# Fitting an antibody to the surface of VapC

How does an antibody grip a surface that is both greasy and charged? This site on the bacterial ribonuclease VapC sets helical leucines beside arginines, aspartates and exposed backbone. Covering the leucines frees them from water, but each polar group covered along with them needs a new partner.

Target sequence: MILDTNAVSALLAGQNGSLHRILDGADQHHLPLPVIAEYQYGLLRLPRPQRLQSLFRRLEADSIVLLPDRTTADVYATVRQELKTKGQPISENDVWIAALSRQFDLEVVSQDAHFDHVPRIRRISW

Starting antibody Fv: VH: EVKLQQSGAELVKPGASVKLSCTASGFTASYHNIHWVKQRPGQGLEWIGRIKANQGDIKYDPKFQGKATITVDMYSNIAYLRLTSLTSEDTAVYYCGRWRIILPNFLWGAGTTVTVSS VL: DIELTQSPSSVPVTLGESVSISCRSSTSLDELDDSDQLYWFLQRPGQSPQLLIYYVDQLASGVSDRFSGSGSGTDFTLRISRVEAGDFGVYYCLQNDLEPSTFGSGTKLEIK

Computed backbone of the complex, before any changes:
Amino acid sequence: MILDTNAVSALLAGQNGSLHRILDGADQHHLPLPVIAEYQYGLLRLPRPQRLQSLFRRLEADSIVLLPDRTTADVYATVRQELKTKGQPISENDVWIAALSRQFDLEVVSQDAHFDHVPRIRRISW
Amino acid sequence: EVKLQQSGAELVKPGASVKLSCTASGFTASYHNIHWVKQRPGQGLEWIGRIKANQGDIKYDPKFQGKATITVDMYSNIAYLRLTSLTSEDTAVYYCGRWRIILPNFLWGAGTTVTVSS
Amino acid sequence: DIELTQSPSSVPVTLGESVSISCRSSTSLDELDDSDQLYWFLQRPGQSPQLLIYYVDQLASGVSDRFSGSGSGTDFTLRISRVEAGDFGVYYCLQNDLEPSTFGSGTKLEIK
């Protein structure tokens, strides 16, 4: 499974038993580089980030960091074109996450329904 | 089904070496933190060390530096603990574990008994 | 290294009684009270350890709420209400805030 930024935020806030059950059922959790970047940027904006920063380091230690490669760039371009043709653009970071999801055949754990516009990927919400 | 299967009991002589195995099923061992724990007869638990093989991240308790070596074979999906220069102090049950921290889950093997007979 | 000292080393208990077990750290654990990596395990005879409590005071999945944890800094407590037959064994605390990870000395809960 791939964790989107809103899934990481919900997990580390300690708020959702449904999300915990979904993730507990998976043996491997993937953190895409764009998700790490977004979450770390969010931490820089907090007045007291130390607790969440510690928890995020523990999540990262338990997870597989998912890096884009040259194939990801081709998948990114295809996904972006498909969404443009549909008139349903999503954020640039979400296009990268969707591309990784398609390339590696990994479900995206996210509350963002815009992922449902991307052909040949699956979203799990909670 | 997620589990750790440990190798059978070992009877070894002082000064020998032994290599204990811990086979992972239902997950990829090299992507996880695999821990080893020692328990002498009638005594408490001692942390030996851990490995996250896909990141080359290995840590030992200083007491086991030079005594213990932890590895993971990615092809067989087996974690190993090698103990060298065995003495009676090495007679113990040895546990392997996959420990998750953020969604706390501690998976343990059943343990392997090592007996060093002098 | 962080040393964890448990007390008492052994305690005989009658079924239905309540008991408290202490774990003392040689140095203060992380100041993030609600996220300190302090854990409690039960090891029944001939078995691998079972997680009871994580992060000082959080009940592990499937564990009875007769178990509770508390503490901060250097002093931590496991409380067992209404002791049942399945509660006998050796209890260990574990710290994982700083490597090397360390277990407490153990507390044996025995039927009286």
């Amino acid at each position: 499974m791939i964790l989107d930024t809103n899934a990481v935020s919900a997990l580390l806030a300690g708020q959702n038993g449904s999300l915990h059950r979904i993730l507990d059922g998976a043996d491997q959790h993937h953190l895409p580089l764009p998700v790490i970047a977004e979450y770390q940027y969010g931490l820089l904006r907090l007045p007291r980030p130390q607790r969440l920063q510690s928890l995020f380091r523990r999540l990262e230690a338990d997870s597989i960091v998912l890096l884009p490669d040259r194939t990801t760039a081709d998948v990114y371009a295809t996904v972006r074109q498909e969404l443009k043709t549909k008139g349903q653009p999503i954020s640039e970071n979400d296009v990268w996450i969707a591309a990784l999801s398609r390339q590696f055949d990994l479900e995206v754990v996210s509350q963002d329904a815009h992922f449902d516009h991307v052909p040949r990927i699956r979203r799990i919400s909670w | 089904e997620v589990k750790l299967q440990q190798s059978g009991a070992e009877l070894v002589k002082p000064g020998a070496s032994v290599k204990l195995s811990c086979t992972a099923s239902g997950f990829t061992a090299s992507y996880h933190n695999i821990h080893w724990v020692k328990q002498r007869p009638g005594q408490g638990l001692e942390w030996i060390g851990r490995i996250k093989a896909n990141q080359g991240d290995i840590k030992y308790d200083p007491k086991f530096q030079g005594k213990a070596t932890i590895t993971v074979d990615m092809y067989s999906n087996i974690a190993y603990l090698r103990l060298t220069s065995l003495t009676s102090e090495d007679t113990a049950v040895y546990y392997c574990g996959r420990w998750r921290i953020i969604l706390p889950n501690f998976l343990w093997g059943a343990g392997t008994t090592v007996t060093v007979s002098s | 290294d962080i040393e964890l000292t448990q007390s008492p080393s052994s305690v005989p208990v009658t079924l239905g009684e309540s008991v408290s077990i202490s774990c003392r750290s040689s140095t203060s654990l992380d100041e993030l009270d609600d996220s300190d990596q302090l854990y409690w395990f039960l090891q029944r005879p001939g078995q691998s350890p079972q997680l009871l409590i994580y992060y000082v005071d959080q009940l592990a999945s499937g564990v009875s709420d007769r178990f509770s944890g508390s503490g901060s800094g250097t002093d931590f407590t496991l409380r067992i209400s209404r002791v049942e037959a399945g509660d006998f064994g050796v209890y260990y605390c574990l710290q994982n805030d700083l490597e090397p990870s360390t277990f407490g000395s153990g507390t044996k809960l025995e039927i009286k």

The structures here, and every judgement about binding, are computed rather than measured. Antibody residues are labelled HC or LC for the heavy or light chain, and unlabelled residues belong to VapC. Numbering is sequential along each chain. Each mutant is made from, and compared with, the best design so far, called the baseline.

## HC G26R + LC S35N

With HC G26R + LC S35N, predicted affinity falls sharply. In the baseline, HC G26 has no steady contact, and the backbone of LC S35 hydrogen bonds to R58. The mutant cannot be placed reliably on VapC, so contacts cannot say which mutation is responsible.

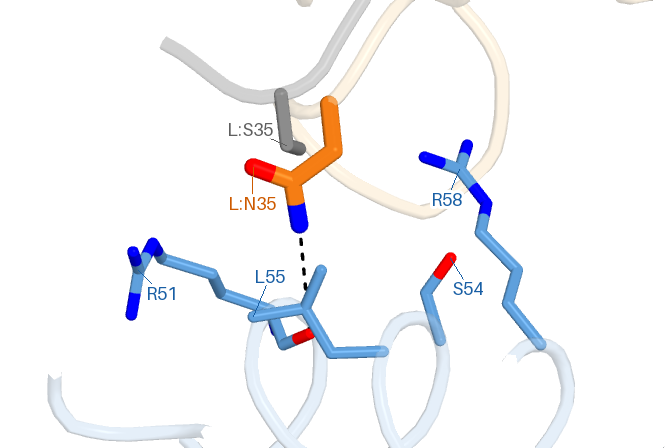
LC S35N near target R51, S54, L55 and R58, with the old side chain gray, the new one orange and the target residues blue. These views use one predicted model apiece and draw its polar contacts as dashes; only those that persist from model to model count as bonds in the text.

## HC G26R + HC R100Y

HC G26R + HC R100Y comes out behind in the prediction. HC R26 only grazes D27. HC R100 hydrogen bonds to the backbone of A26 and D27, whereas tyrosine keeps only the D27 bond and rests against D62. HC H32 also loses its bond to D27. Poorer backbone pairing may be the cost, though neither mutation is isolated.

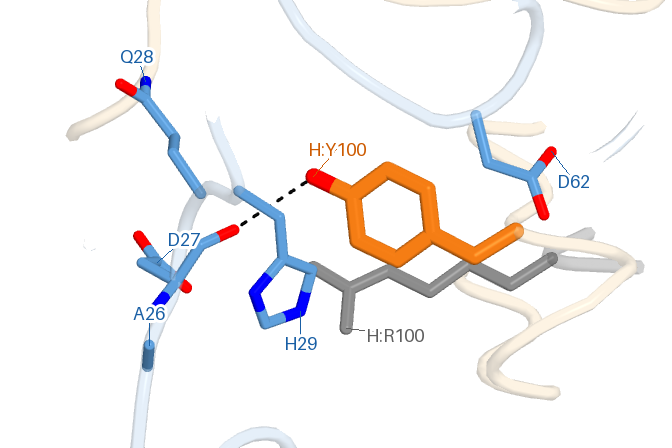
HC R100Y with target A26, D27, Q28, H29 and D62.

## HC N33H + HC N54Y

HC N33H + HC N54Y improves predicted binding and becomes the baseline. HC position 33 stays in marginal contact with A61. HC N54 has no steady partner, but the larger tyrosine reaches I64, and HC Y31 gains a backbone hydrogen bond to Q28. Covering an isoleucine with an aromatic ring plausibly helps, although either mutation could contribute.

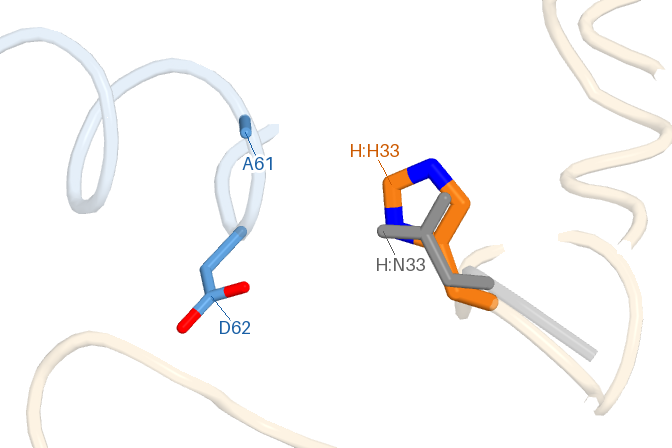
HC N33H beside target A61 and D62.

## LC L32G

LC L32G is predicted to be neutral and is not kept. The leucine only brushes S54 and R57, so there seems little to lose. Glycine makes no steady contact, and new salt bridges from LC D34 to R51 and LC D97 to R58 bring no net gain.

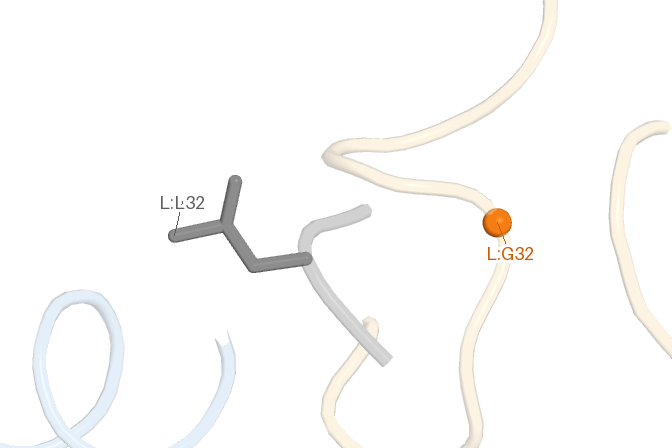
LC L32G, with the old binder laid onto the new pose and no target residue close enough to draw.

## HC R100F

HC R100F is a far poorer predicted binder, with no reliable placement on the target. The baseline arginine hydrogen bonds to the D27 backbone, which a phenylalanine side chain cannot do. That missing donor is a plausible cause, but there are no trustworthy new contacts to check it against.

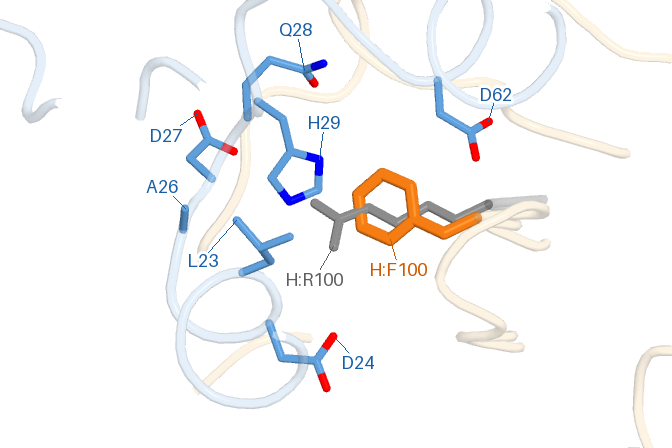
HC R100F among target L23, D24, A26, D27, Q28, H29 and D62.

## LC Y55P

LC Y55P reduces predicted binding. The tyrosine lies against R58, a favorable pairing of aromatic ring and arginine, while proline has no lasting contact. LC D33 gains a hydrogen bond to S54, but HC Y31 loses its bond to Q28. Both the missing ring and proline's constrained backbone could matter.

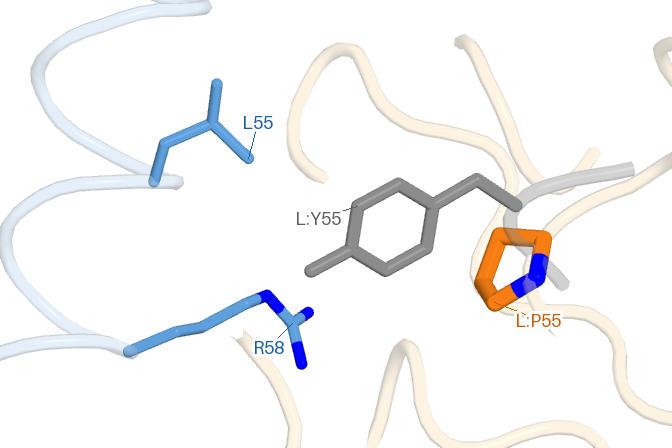
LC Y55P near target L55 and R58.

## HC L103S

HC L103S is predicted to be strongly deleterious. The leucine nestles against L11, H20 and L23. Serine exchanges all of this for a hydrogen bond to D24, and LC Y55 comes away from R58. A small polar group is apparently a poor substitute on this largely nonpolar patch.

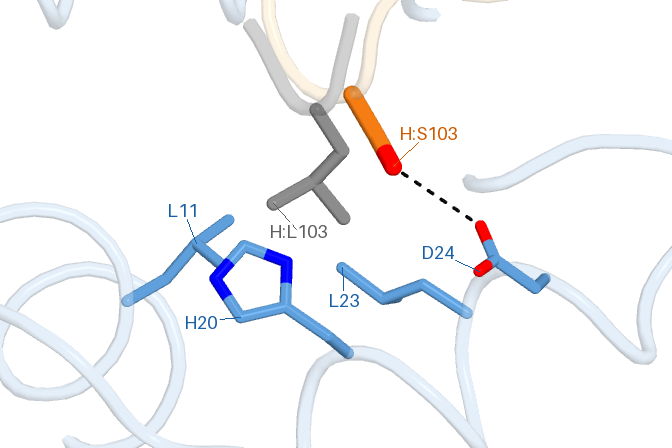
HC L103S with target L11, H20, L23 and D24.

## HC H32F + HC L103I

With HC H32F + HC L103I, predicted affinity falls. Isoleucine keeps the leucine's partners and adds D24 and H29. Phenylalanine trades the histidine's hydrogen bonds to D27 for contact with Q28 and I64. The antibody shifts, and HC T28 also lets go of D27, though HC R98 gains a salt bridge there. The disrupted hydrogen bonds may explain the loss, but so may isoleucine's different shape.

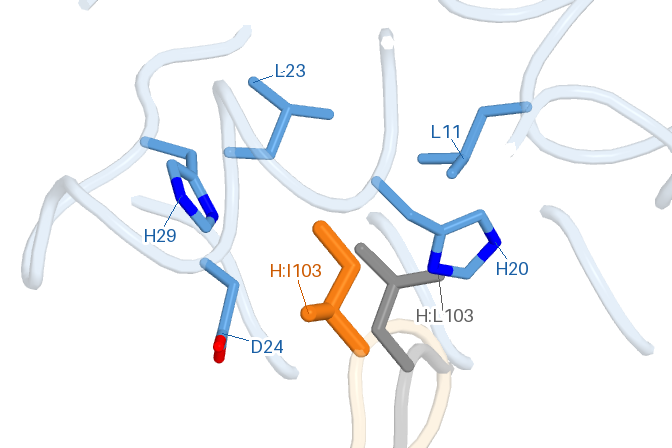
HC L103I with target L11, H20, L23, D24 and H29.

## HC Y31D

HC Y31D comes out far behind in the prediction. Aspartate keeps the backbone hydrogen bond to Q28 but leans on I64 instead of Q28, and HC T28 loses its backbone bond to D27. In this baseline, those losses and an added negative charge near D27 may go uncompensated.

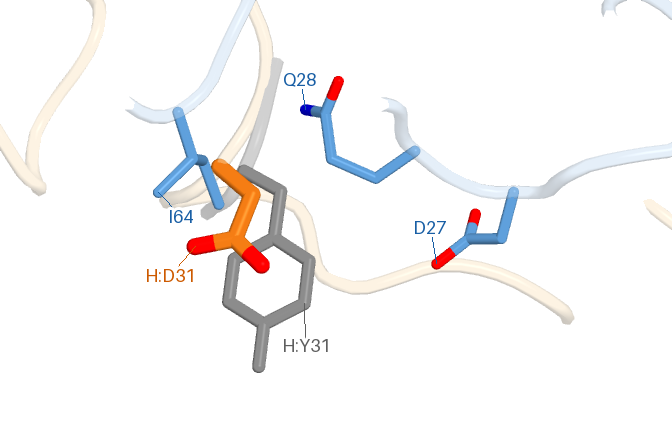
HC Y31D beside target D27, Q28 and I64.

## HC T28K

HC T28K leaves predicted binding essentially unchanged, so the baseline stands. Threonine bonds to D27 through both backbone and side chain, while lysine hardly meets it despite their opposite charges. The threonine's bonds may be dispensable, or a new salt bridge from LC D34 to R51 may offset their loss.

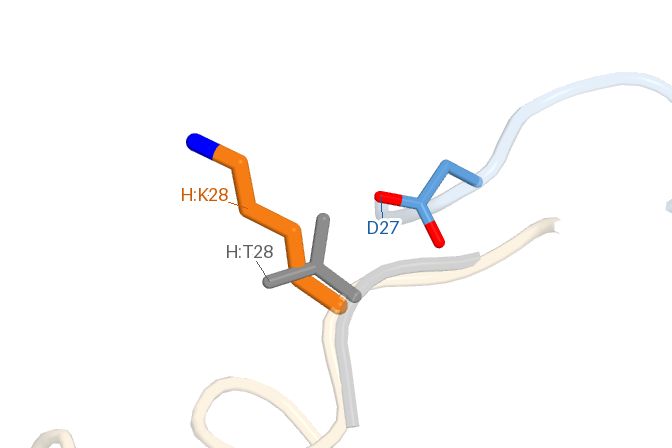
HC T28K next to target D27.

## HC I102F

With HC I102F, predicted affinity rises, and the mutation is carried forward. Isoleucine contacts L12, L55, R58, L59 and D62. Phenylalanine covers L11, L12, R58 and L59 and preserves the backbone hydrogen bond to D62. Nearby, HC R100 settles against D62 and HC L103 leaves L23. The broader ring probably fills this leucine-rich surface better.

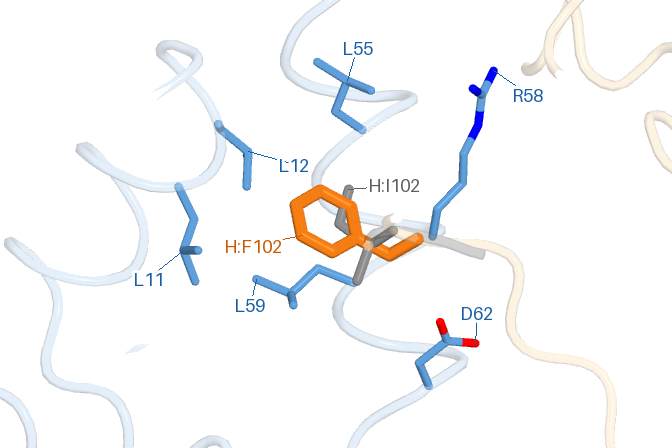
HC I102F among target L11, L12, L55, R58, L59 and D62.

## LC D34N

LC D34N finishes level with the baseline in the prediction and is not adopted. The aspartate's salt bridge with R58 gives way to a hydrogen bond from asparagine to S54. The even exchange suggests that this particular charge is not essential.

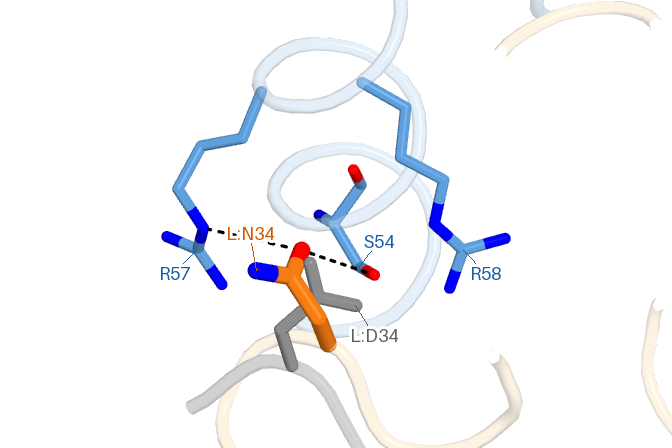
LC D34N near target S54, R57 and R58.

## HC T28I + LC Q37Y

HC T28I + LC Q37Y greatly reduces predicted binding. LC Y37 keeps the glutamine's contact with R58 and adds a hydrogen bond to it. HC I28 loses both of the threonine's bonds to D27, and HC H32 loses one too. Since HC T28K gives up the threonine's bonds without penalty, their loss alone is an unlikely explanation, and the cause remains unresolved.

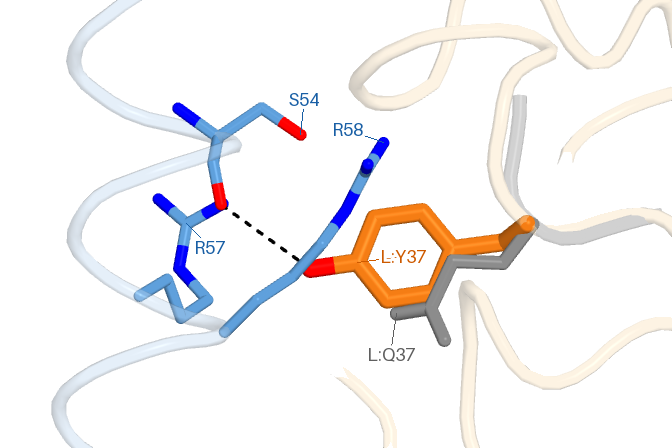
LC Q37Y with target S54, R57 and R58.

## HC Y31D + HC Q55Y

HC Y31D + HC Q55Y is a better predicted binder and becomes the baseline. HC Q55 only skims S63, I64 and V65, whereas tyrosine hydrogen bonds to the V65 backbone. HC D31 keeps the backbone bond to Q28 and touches I64, but sits near the like-charged D27. LC D33 adds a backbone bond to R57. Because HC Y31D alone fares badly on an earlier baseline, the new tyrosine is the likelier source of the gain, though it is not tested separately.

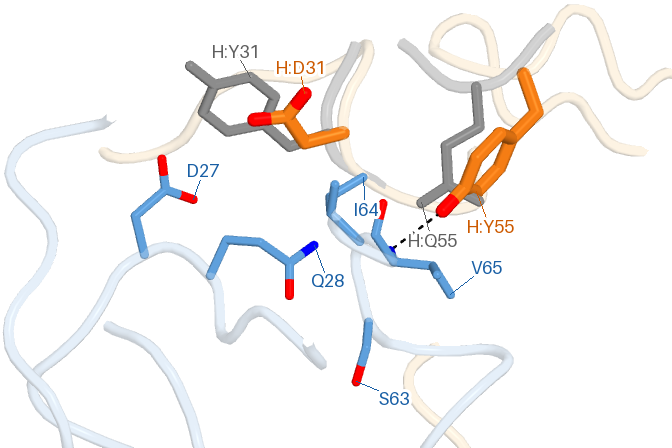
HC Y31D + HC Q55Y with target D27, Q28, S63, I64 and V65.

## HC Y54N + HC F102I

For HC Y54N + HC F102I, predicted affinity falls steeply. Restoring these starting residues removes one ring from I64 and another from the leucine patch, and no dependable binding arrangement emerges. The result fits a role for the rings without showing how much each supplies.

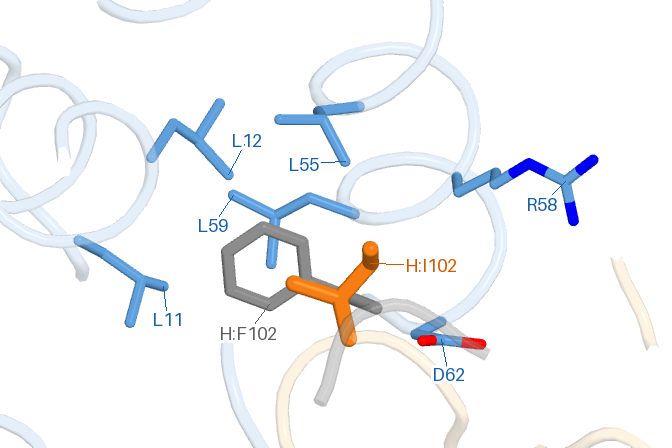
HC F102I among target L11, L12, L55, R58, L59 and D62.

## HC R100N + LC Y55E

HC R100N + LC Y55E is predicted to be highly deleterious. The shorter asparagine still touches D62 but loses the bond to the D27 backbone. Glutamate gives up the tyrosine's contact with R58 and forms no salt bridge in return. HC L103 also leaves H20, and LC D97 replaces LC D34 in pairing with R58. Both positions are sensitive in earlier mutants, so both may contribute.

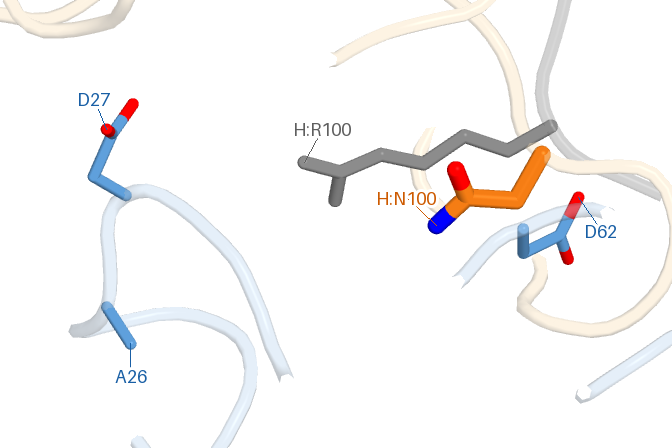
HC R100N beside target A26, D27 and D62.

## The resulting design

The best design carries HC Y31D + HC N33H + HC N54Y + HC Q55Y + HC I102F, with the light chain unchanged. Its predicted binding is much improved over the start, and its interface is modelled with confidence.

Final sequence: VH: EVKLQQSGAELVKPGASVKLSCTASGFTASDHHIHWVKQRPGQGLEWIGRIKAYYGDIKYDPKFQGKATITVDMYSNIAYLRLTSLTSEDTAVYYCGRWRIFLPNFLWGAGTTVTVSS VL: DIELTQSPSSVPVTLGESVSISCRSSTSLDELDDSDQLYWFLQRPGQSPQLLIYYVDQLASGVSDRFSGSGSGTDFTLRISRVEAGDFGVYYCLQNDLEPSTFGSGTKLEIK

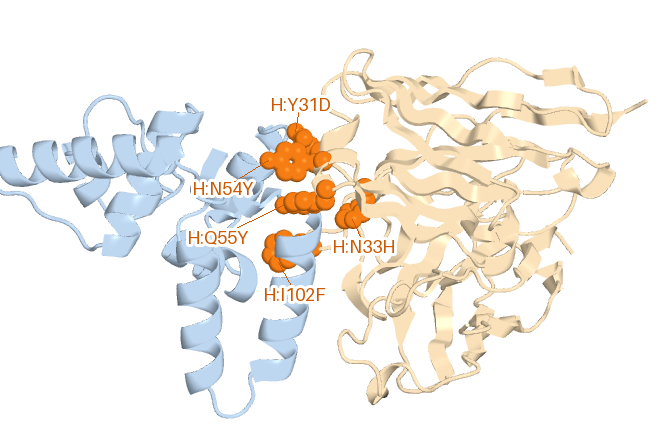
The whole final complex, with VapC pale blue, the antibody pale orange and side chains that differ from the start as orange spheres.

## What VapC asks of a binder

The predictions favor large nonpolar side chains in the third heavy-chain binding loop. Phenylalanine suits HC 102, where it covers L11, L12, L55 and L59 in the final model, and leucine suits HC 103, beside H20. The backbones of HC I101 and HC F102 supply hydrogen bonds to the neighboring D62.

Around that core, they favor side chains that can hydrogen bond to target backbone: HC R100 and HC H32 at D27, and HC Y55 at V65. HC K52 does the same at A61 and S63, though it is never varied. HC Y54 adds an aromatic cover for I64. The evidence for both heavy-chain tyrosines comes from paired mutations, and their companions, HC H33 and HC D31, have no demonstrated benefit of their own.

The light chain surrounds R58 with LC Y55, LC Q37 and aspartates. Here the predictions favor keeping the tyrosine, while LC L32 and LC D34 tolerate the changes tried.

They disfavor replacing HC R100, putting a small polar residue at HC 103, removing the rings at HC 54 and HC 102 together, or introducing HC D31 alone. An opposite charge near a charged target residue is no guarantee of a gain. On this surface, predicted affinity appears to depend more on covering the leucines and pairing with exposed backbone than on adding salt bridges.